# A helical minibinder against a phage protein

The starting design, a 74-residue minibinder, laid its second helix along a largely hydrophobic, helical surface of the target, a phage protein, while its first helix added contacts alongside.

Target sequence: MEKTIEIDGKQVSFKSTAATPLRYKAQFGRDYFSEILKMEELTKIKKTKNQAETLAKIDFNTFYNIIWVLAKTADKKIPEPLEWLDTFEEFPLFEIIPQIQDLIVASIQGKKK

Starting design: SPLEEEARRILKEAIQEIARKVDAFLKRAEAAAGGGGDDDPDVARVRRIWDLADIVLNVLHTAVQRIRRAARQQ

In silico complex, binder last:
């Protein structure tokens, strides 16, 4: 599955393939699916006494890493994560996250479609 | 400082809003589940996580904008 969206006035393509989890591990040293599932901590915010501490445990860098690996899978010329993010003046996670959800779901399904 | 106190208040309100919206979302998801719509439980978990991330990020974005406005008005 491949998708193109606009970020900071630029057209950015995203792709999920069988290589995506391996590329993630090669780049970040952590398992792609395990990193996604760690964000399940978000479901626990209501149940804790210290909601601010629970929210602080969420590693939002995981979102940037997932977005990068999908972009890198679509375009091999994309540079290292921080160098790539430096090419944007604005990188609004709250606008990007909902637009790539289907790609994330597809990566979990193993491309059943 | 007054700005620090205002920022703390805004963040506390944002955390409370996140808790309310997360609770409402999870209750709607429970009510709508039906018990067998999605064949892959890992897909359902990830979709739920992603929807919650959207909720949290939207509330935090609003809180950050409120803090920036307060800083310009002091």
């Amino acid at each position: 599955m491949e998708k193109t969206i606009e970020i900071d006035g630029k057209q950015v393509s995203f792709k999920s393939t069988a290589a995506t989890p391996l590329r993630y591990k090669a780049q970040f040293g952590r398992d792609y699916f395990s990193e996604i599932l760690k964000m399940e901590e978000l479901t626990k915010i209501k149940k804790t006494k210290n909601q601010a501490e629970t929210l602080a445990k969420i590693d939002f860098n995981t979102f940037y890493n997932i977005i990068w690996v999908l972009a890198k899978t679509a375009d091999k010329k994309i540079p290292e994560p921080l160098e790539w993010l430096d090419t944007f003046e604005e990188f609004p996670l709250f606008e990007i996250i909902p637009q790539i959800q289907d790609l994330i779901v597809a990566s979990i399904q193993g491309k059943k479609k | 400082s007054p700005l620090e106190e205002e920022a703390r208040r805004i963040l506390k309100e944002a955390i409370q809003e996140i808790a309310r919206k997360v609770d409402a979302f999870l209750k709607r998801a429970e009510a709508a589940a039906g018990g067998g719509g999605d064949d892959d439980p890992d897909v359902a978990r990830v979709r739920r996580i992603w929807d919650l991330a959207d909720i949290v990020l939207n509330v935090l974005h609003t809180a950050v904008q409120r803090i920036r406005r307060a800083a310009r008005q002091q």

All structures and mutation effects were computed predictions, not measurements.

## The later turns of helix 2

The first variant, N58S, shortened an asparagine that rested against target F94. It was predicted to improve binding and became the running best. Serine still touched that ring, while binder L57 lost contact with target I97; neither observation explained the gain.

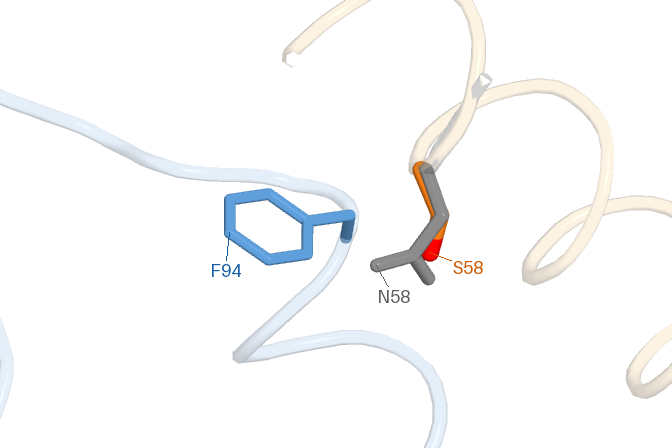
N58S beside target F94, with the old side chain gray, the new one orange and target residues blue. The close-ups each come from a single predicted structure, whose polar contacts are dashed; the text goes by what most predictions agree on, which may be fewer bonds.

L57F enlarged a leucine seated among target F60, L93 and F94. The modelled interaction got weaker, and leucine stayed. Phenylalanine kept those partners and added target F63 and I97, suggesting that fit mattered more here than extra contact.

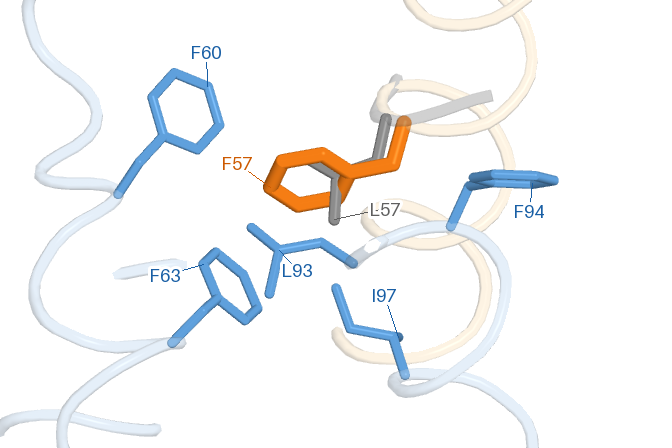
L57F among target F60, F63, L93, F94 and I97.

H61V replaced a histidine that also leaned on target F94. This variant badly underperformed in silico and could not be placed reliably on the target. Valine, branched close to the backbone, may have suited the helix poorly.

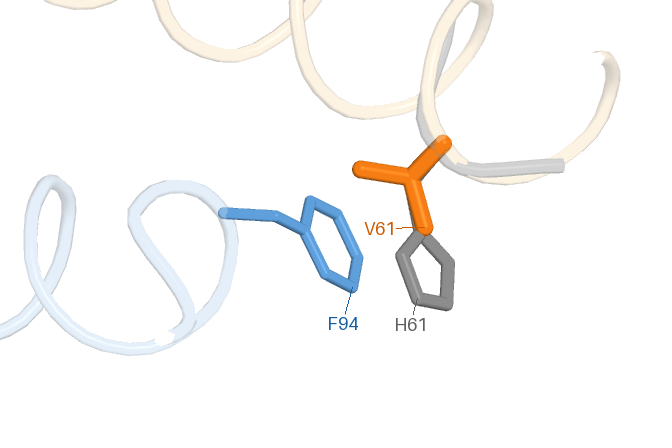
H61V beside target F94.

## The lysine contacts and the central groove

D23Q removed the charge from a helix 1 aspartate that formed a salt bridge with target K46. It was predicted to impair binding. Glutamine found no lasting partner, so the lost charge pair was the likely cause, although contacts along helix 2 also shifted.

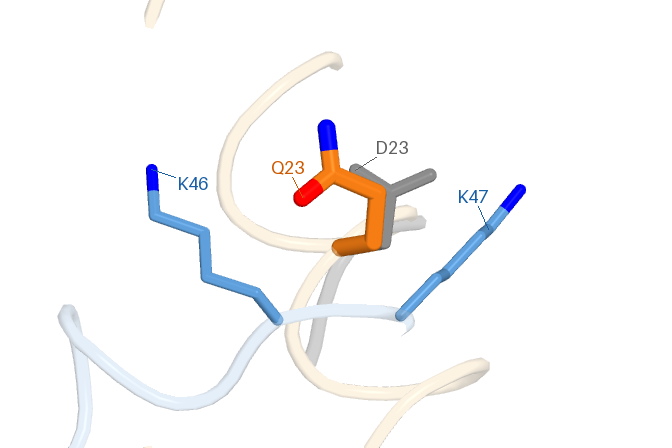
D23Q near target K46 and K47.

E4R, D40G and A53G came together. Binder E4 had no steady partner, D40 in the loop paired with target K112, and A53 touched target F63. The variant underperformed in silico. Neither R4 nor G40 engaged the target, G53 only grazed it, and binder D42 also lost its salt bridge to target K112. Lost charge pairing or glycine's flexibility could have been responsible.

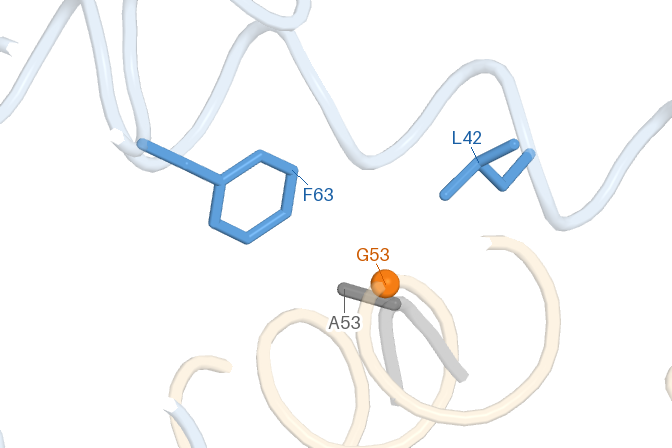
A53G near target L42 and F63.

The next variant combined I18M, D42I and W50H. Binder I18 had touched target L55, and D42 had paired with target K112. Binder W50 had filled a groove lined by target F63, I66, I97, I100, Q101 and I104, hydrogen bonding to the I97 backbone. The modelled interaction got much weaker. No dependable pose emerged; a polar histidine in this oily groove was one possible cause, inseparable from the other mutations.

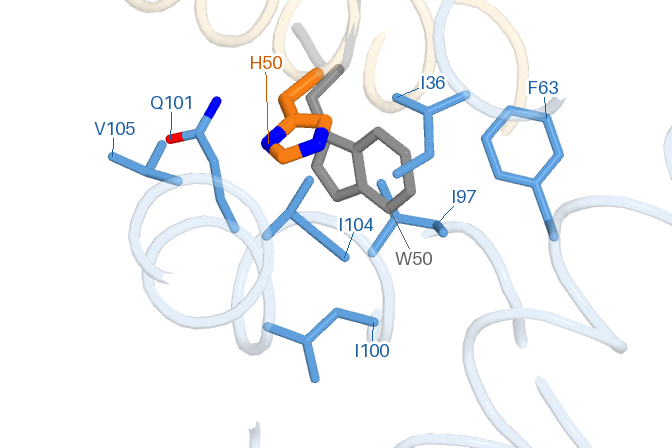
W50H, laid onto the earlier design's pose, among target I36, F63, I97, Q101 and I104.

W50L exchanged the same tryptophan, with its broad packing and hydrogen bond, for leucine. It outperformed the running best in silico and was carried forward with N58S. Leucine retained target F63, Q101 and I104, while binder D42 and V46 gained target F33 and binder I49 gained target I36. A smaller hydrophobic residue may have let the helix settle better, outweighing the loss of hydrogen bonds from binder W50 and R47.

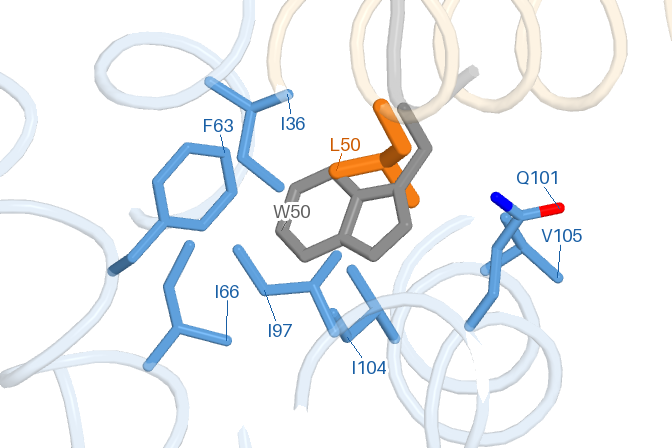
W50L among target I36, F63, I97, Q101 and I104.

## Along the binding face of helix 2

D42E lengthened an aspartate that now lay against target F33. Predicted binding was essentially unchanged, and aspartate was retained. Glutamate only brushed target I108. Binder R47 gained a hydrogen bond to target Q101 as V46 and I49 of the binder left target I36, perhaps an even trade.

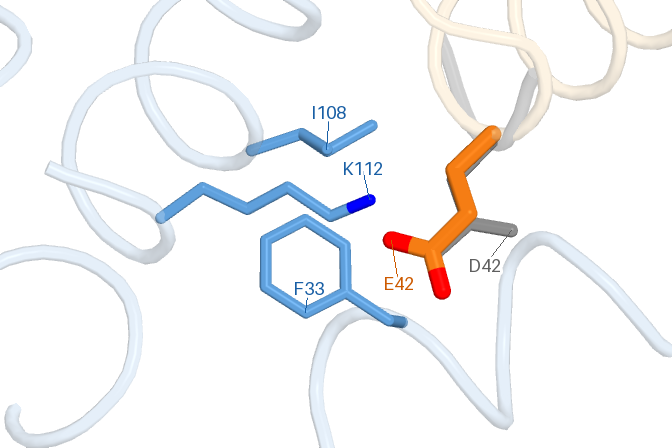
D42E near target F33, I108 and K112.

V46Y, D51P and A53V were tried together. Binder V46 had nestled against target F33, I36 and I108, D51 had hydrogen bonded to target Q101, and A53 had met target F63. The set was predicted to impair binding severely. Tyrosine traded target F33 for L37, proline lost the hydrogen bond, and valine added target M39 and F60. A mid-helix proline was a natural suspect, though crowding could have contributed.

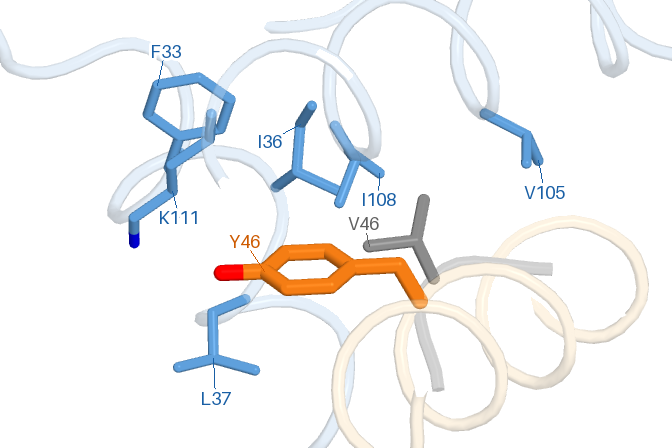
V46Y among target F33, I36, L37 and I108.

D42E returned alongside I49L and L57G. The aspartate had touched target F33, the isoleucine target I36, L37, M39 and E40, and the leucine target F60, F63, L93 and F94. The modelled interaction weakened sharply. Glutamate paired with target K112, binder L49 lost target I36, and glycine scarcely reached target F94. Since D42E alone had been neutral, emptying the pocket around position 57 seemed the likeliest cause, though I49L was not tested separately.

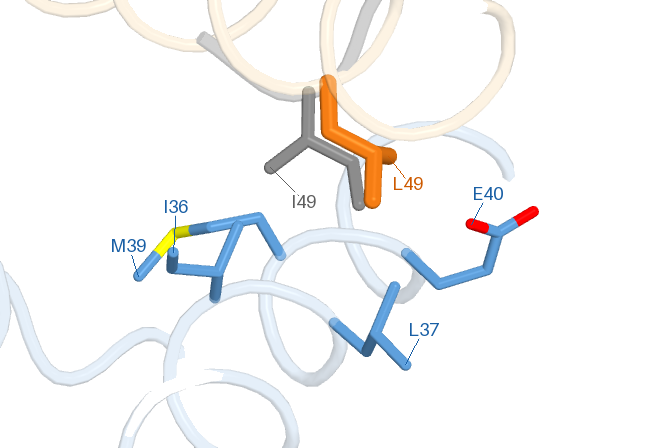
I49L beside target I36, L37, M39 and E40.

In R47V, A53I and L57R, the original arginine had formed a salt bridge with target D102 and lain against target V105, while the alanine and leucine shared target F63. This combination underperformed in silico. Valine lost the salt bridge, isoleucine added target M39 and F60, and binder R57 kept only target F94. Removing a charge pair and bringing charge to a hydrophobic patch were both plausible costs.

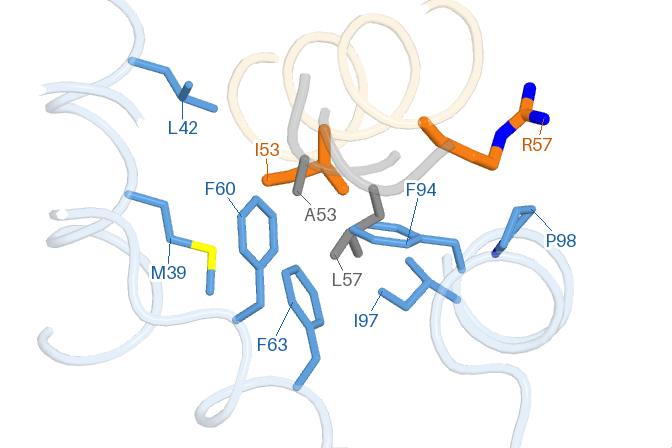
A53I and L57R near target M39, F60, F63 and F94.

Next came I49V, L52N and D54E. Binder I49 had contacted target I36, L37, M39 and E40, L52 had covered target L42 and T43, and D54 had touched target P98. Predicted binding fell steeply. Valine lost target I36 and L37, asparagine lost target T43, and glutamate stayed on target P98. Thinner hydrophobic packing probably contributed.

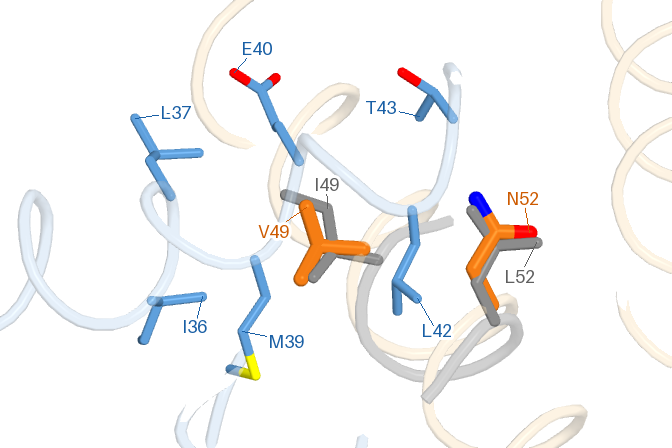
I49V and L52N along target I36, L37, M39, E40, L42 and T43.

V46R, R47E and D51I altered the valine on target F33, I36 and I108 and the polar partners of target D102 and Q101. The variant fell far behind in silico and had no trustworthy pose. Charge on a hydrophobic patch, an acid facing target D102 and the removal of a hydrogen bonding group were all possible reasons.

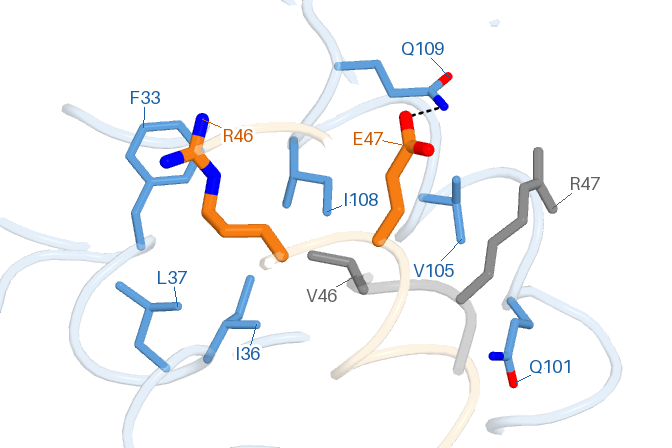
V46R and R47E near target F33, I36, Q101, V105 and I108.

## Around the target's aromatic cluster

L57T changed only the leucine held by target F60, F63, L93 and F94. The modelled interaction became far weaker. Threonine lost target F63, and binder L52 slipped off target T43. A short, polar side chain apparently filled this pocket poorly, consistent with leucine's advantage over the other residues tried.

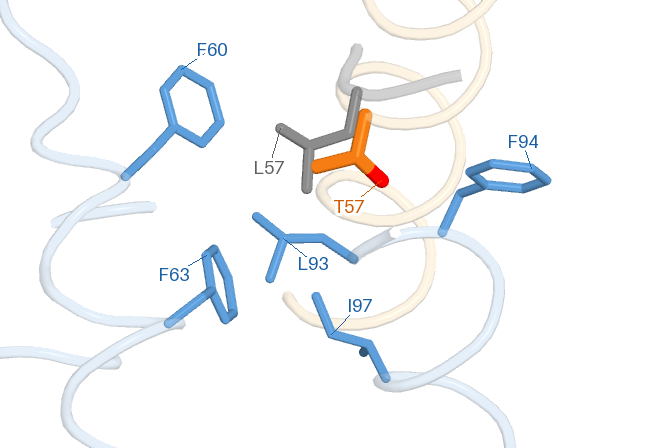
L57T among target F60, F63, L93 and F94.

R20Q, D54T and V56A were introduced together. Binder R20 had no stable contact, D54 touched target P98, and V56 met target L42, L55 and F60. The variant was predicted to improve binding, and all three mutations entered the running best. Glutamine skimmed target K46, threonine spanned target F94 and P98, and alanine kept only target F60. Binder A19 also reached target I45, and binder R47 regained a backbone hydrogen bond with target Q101. Threonine's methyl group or alanine's smaller size may have improved seating, but no single mutation could be credited.

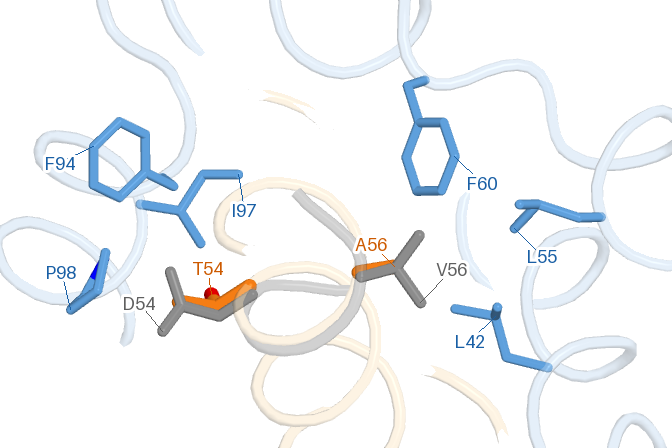
V56A and D54T near target L42, L55, F60, F94 and P98.

A53F put an aromatic ring where alanine touched target F63. It was predicted to impair binding greatly. Phenylalanine added target M39, I58 and F60, but binder L52, A56 and L57 each lost contact with part of the target, as though the ring propped the helix away.

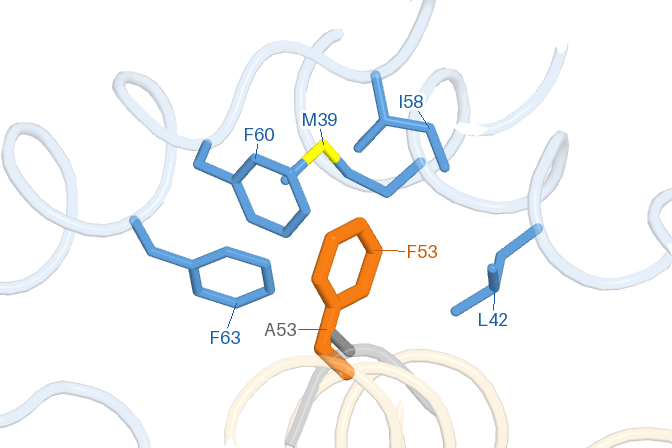
A53F among target M39, I58, F60 and F63.

H61D made the histidine beside target F94 acidic. The variant performed about equally in silico, and histidine stayed. Aspartate kept that contact, and binder D40 reached target K112. Set against H61V, this suggested that the site tolerated another polar residue better than a branched hydrophobic one.

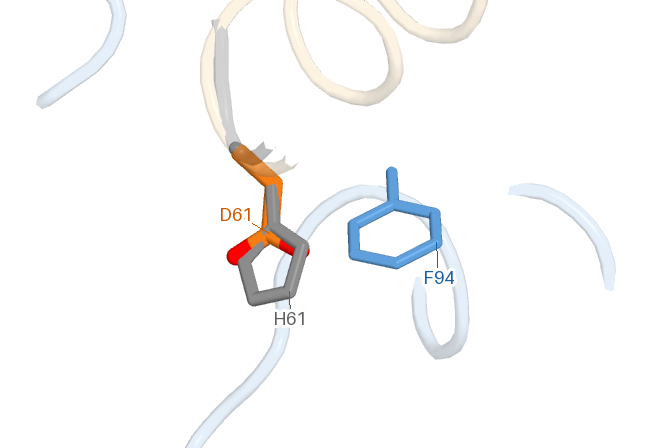
H61D beside target F94.

I49V, D51K and L57F changed the isoleucine on target L37, M39 and E40, the aspartate bonded to target Q101, and the leucine in the aromatic cluster. The modelled interaction got much weaker. Valine traded target L37 for I36, lysine found no steady partner, and phenylalanine again added target I97. L57F had already underperformed alone, and the lost hydrogen bond may have compounded its cost.

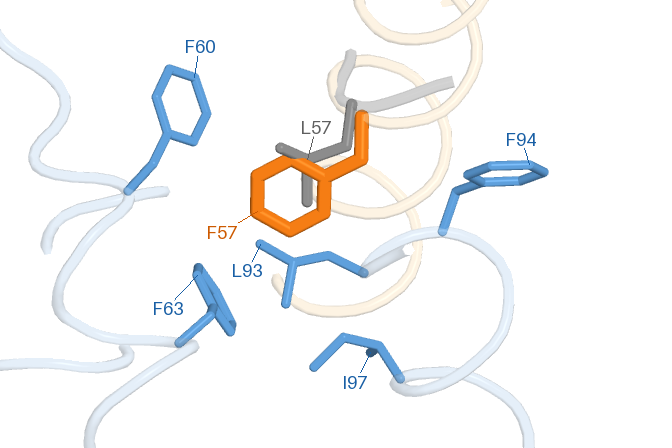
L57F among target F60, F63, L93, F94 and I97.

## The whole interface

The best design carried R20Q, W50L, D54T, V56A and N58S. It far outperformed the starting design in silico, with a confidently predicted interface.

Final design: SPLEEEARRILKEAIQEIAQKVDAFLKRAEAAAGGGGDDDPDVARVRRILDLATIALSVLHTAVQRIRRAARQQ

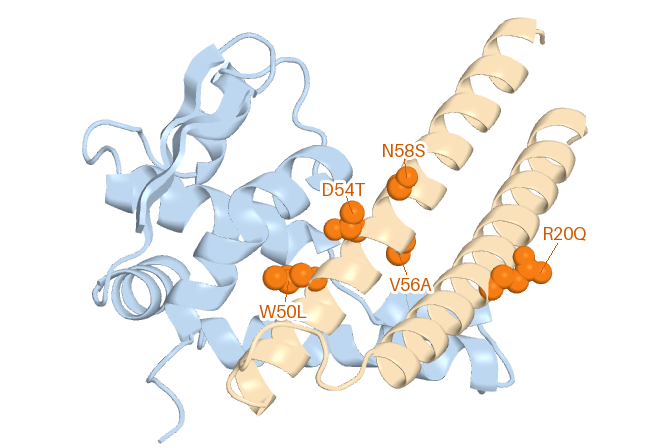
The final complex, with the target pale blue, the binder pale orange and side chains that differ from the start as orange spheres.

Against this target, the predictions favored a helix presenting medium-sized hydrophobic side chains. The clearest evidence was for binder L50 against target F63, Q101 and I104, and binder L57 among target F60, F63, L93 and F94, with a small alanine between them at 53. Binder V46, I49 and L52 extended that face, though they were only changed in combinations. Compact residues were favored at binder position 58 and, jointly with R20Q, at 54 and 56.

Around this core, the favored design paired binder D23 with target K46, R45 with target E40, R47 with target D102 and D51 with target Q101; of these, only D23 was tested alone. The predictions disfavored a large ring at binder position 53, phenylalanine or threonine at 57, and valine at 61. Less directly, they argued against glycine or proline within the binding helix, and against charge on its hydrophobic face.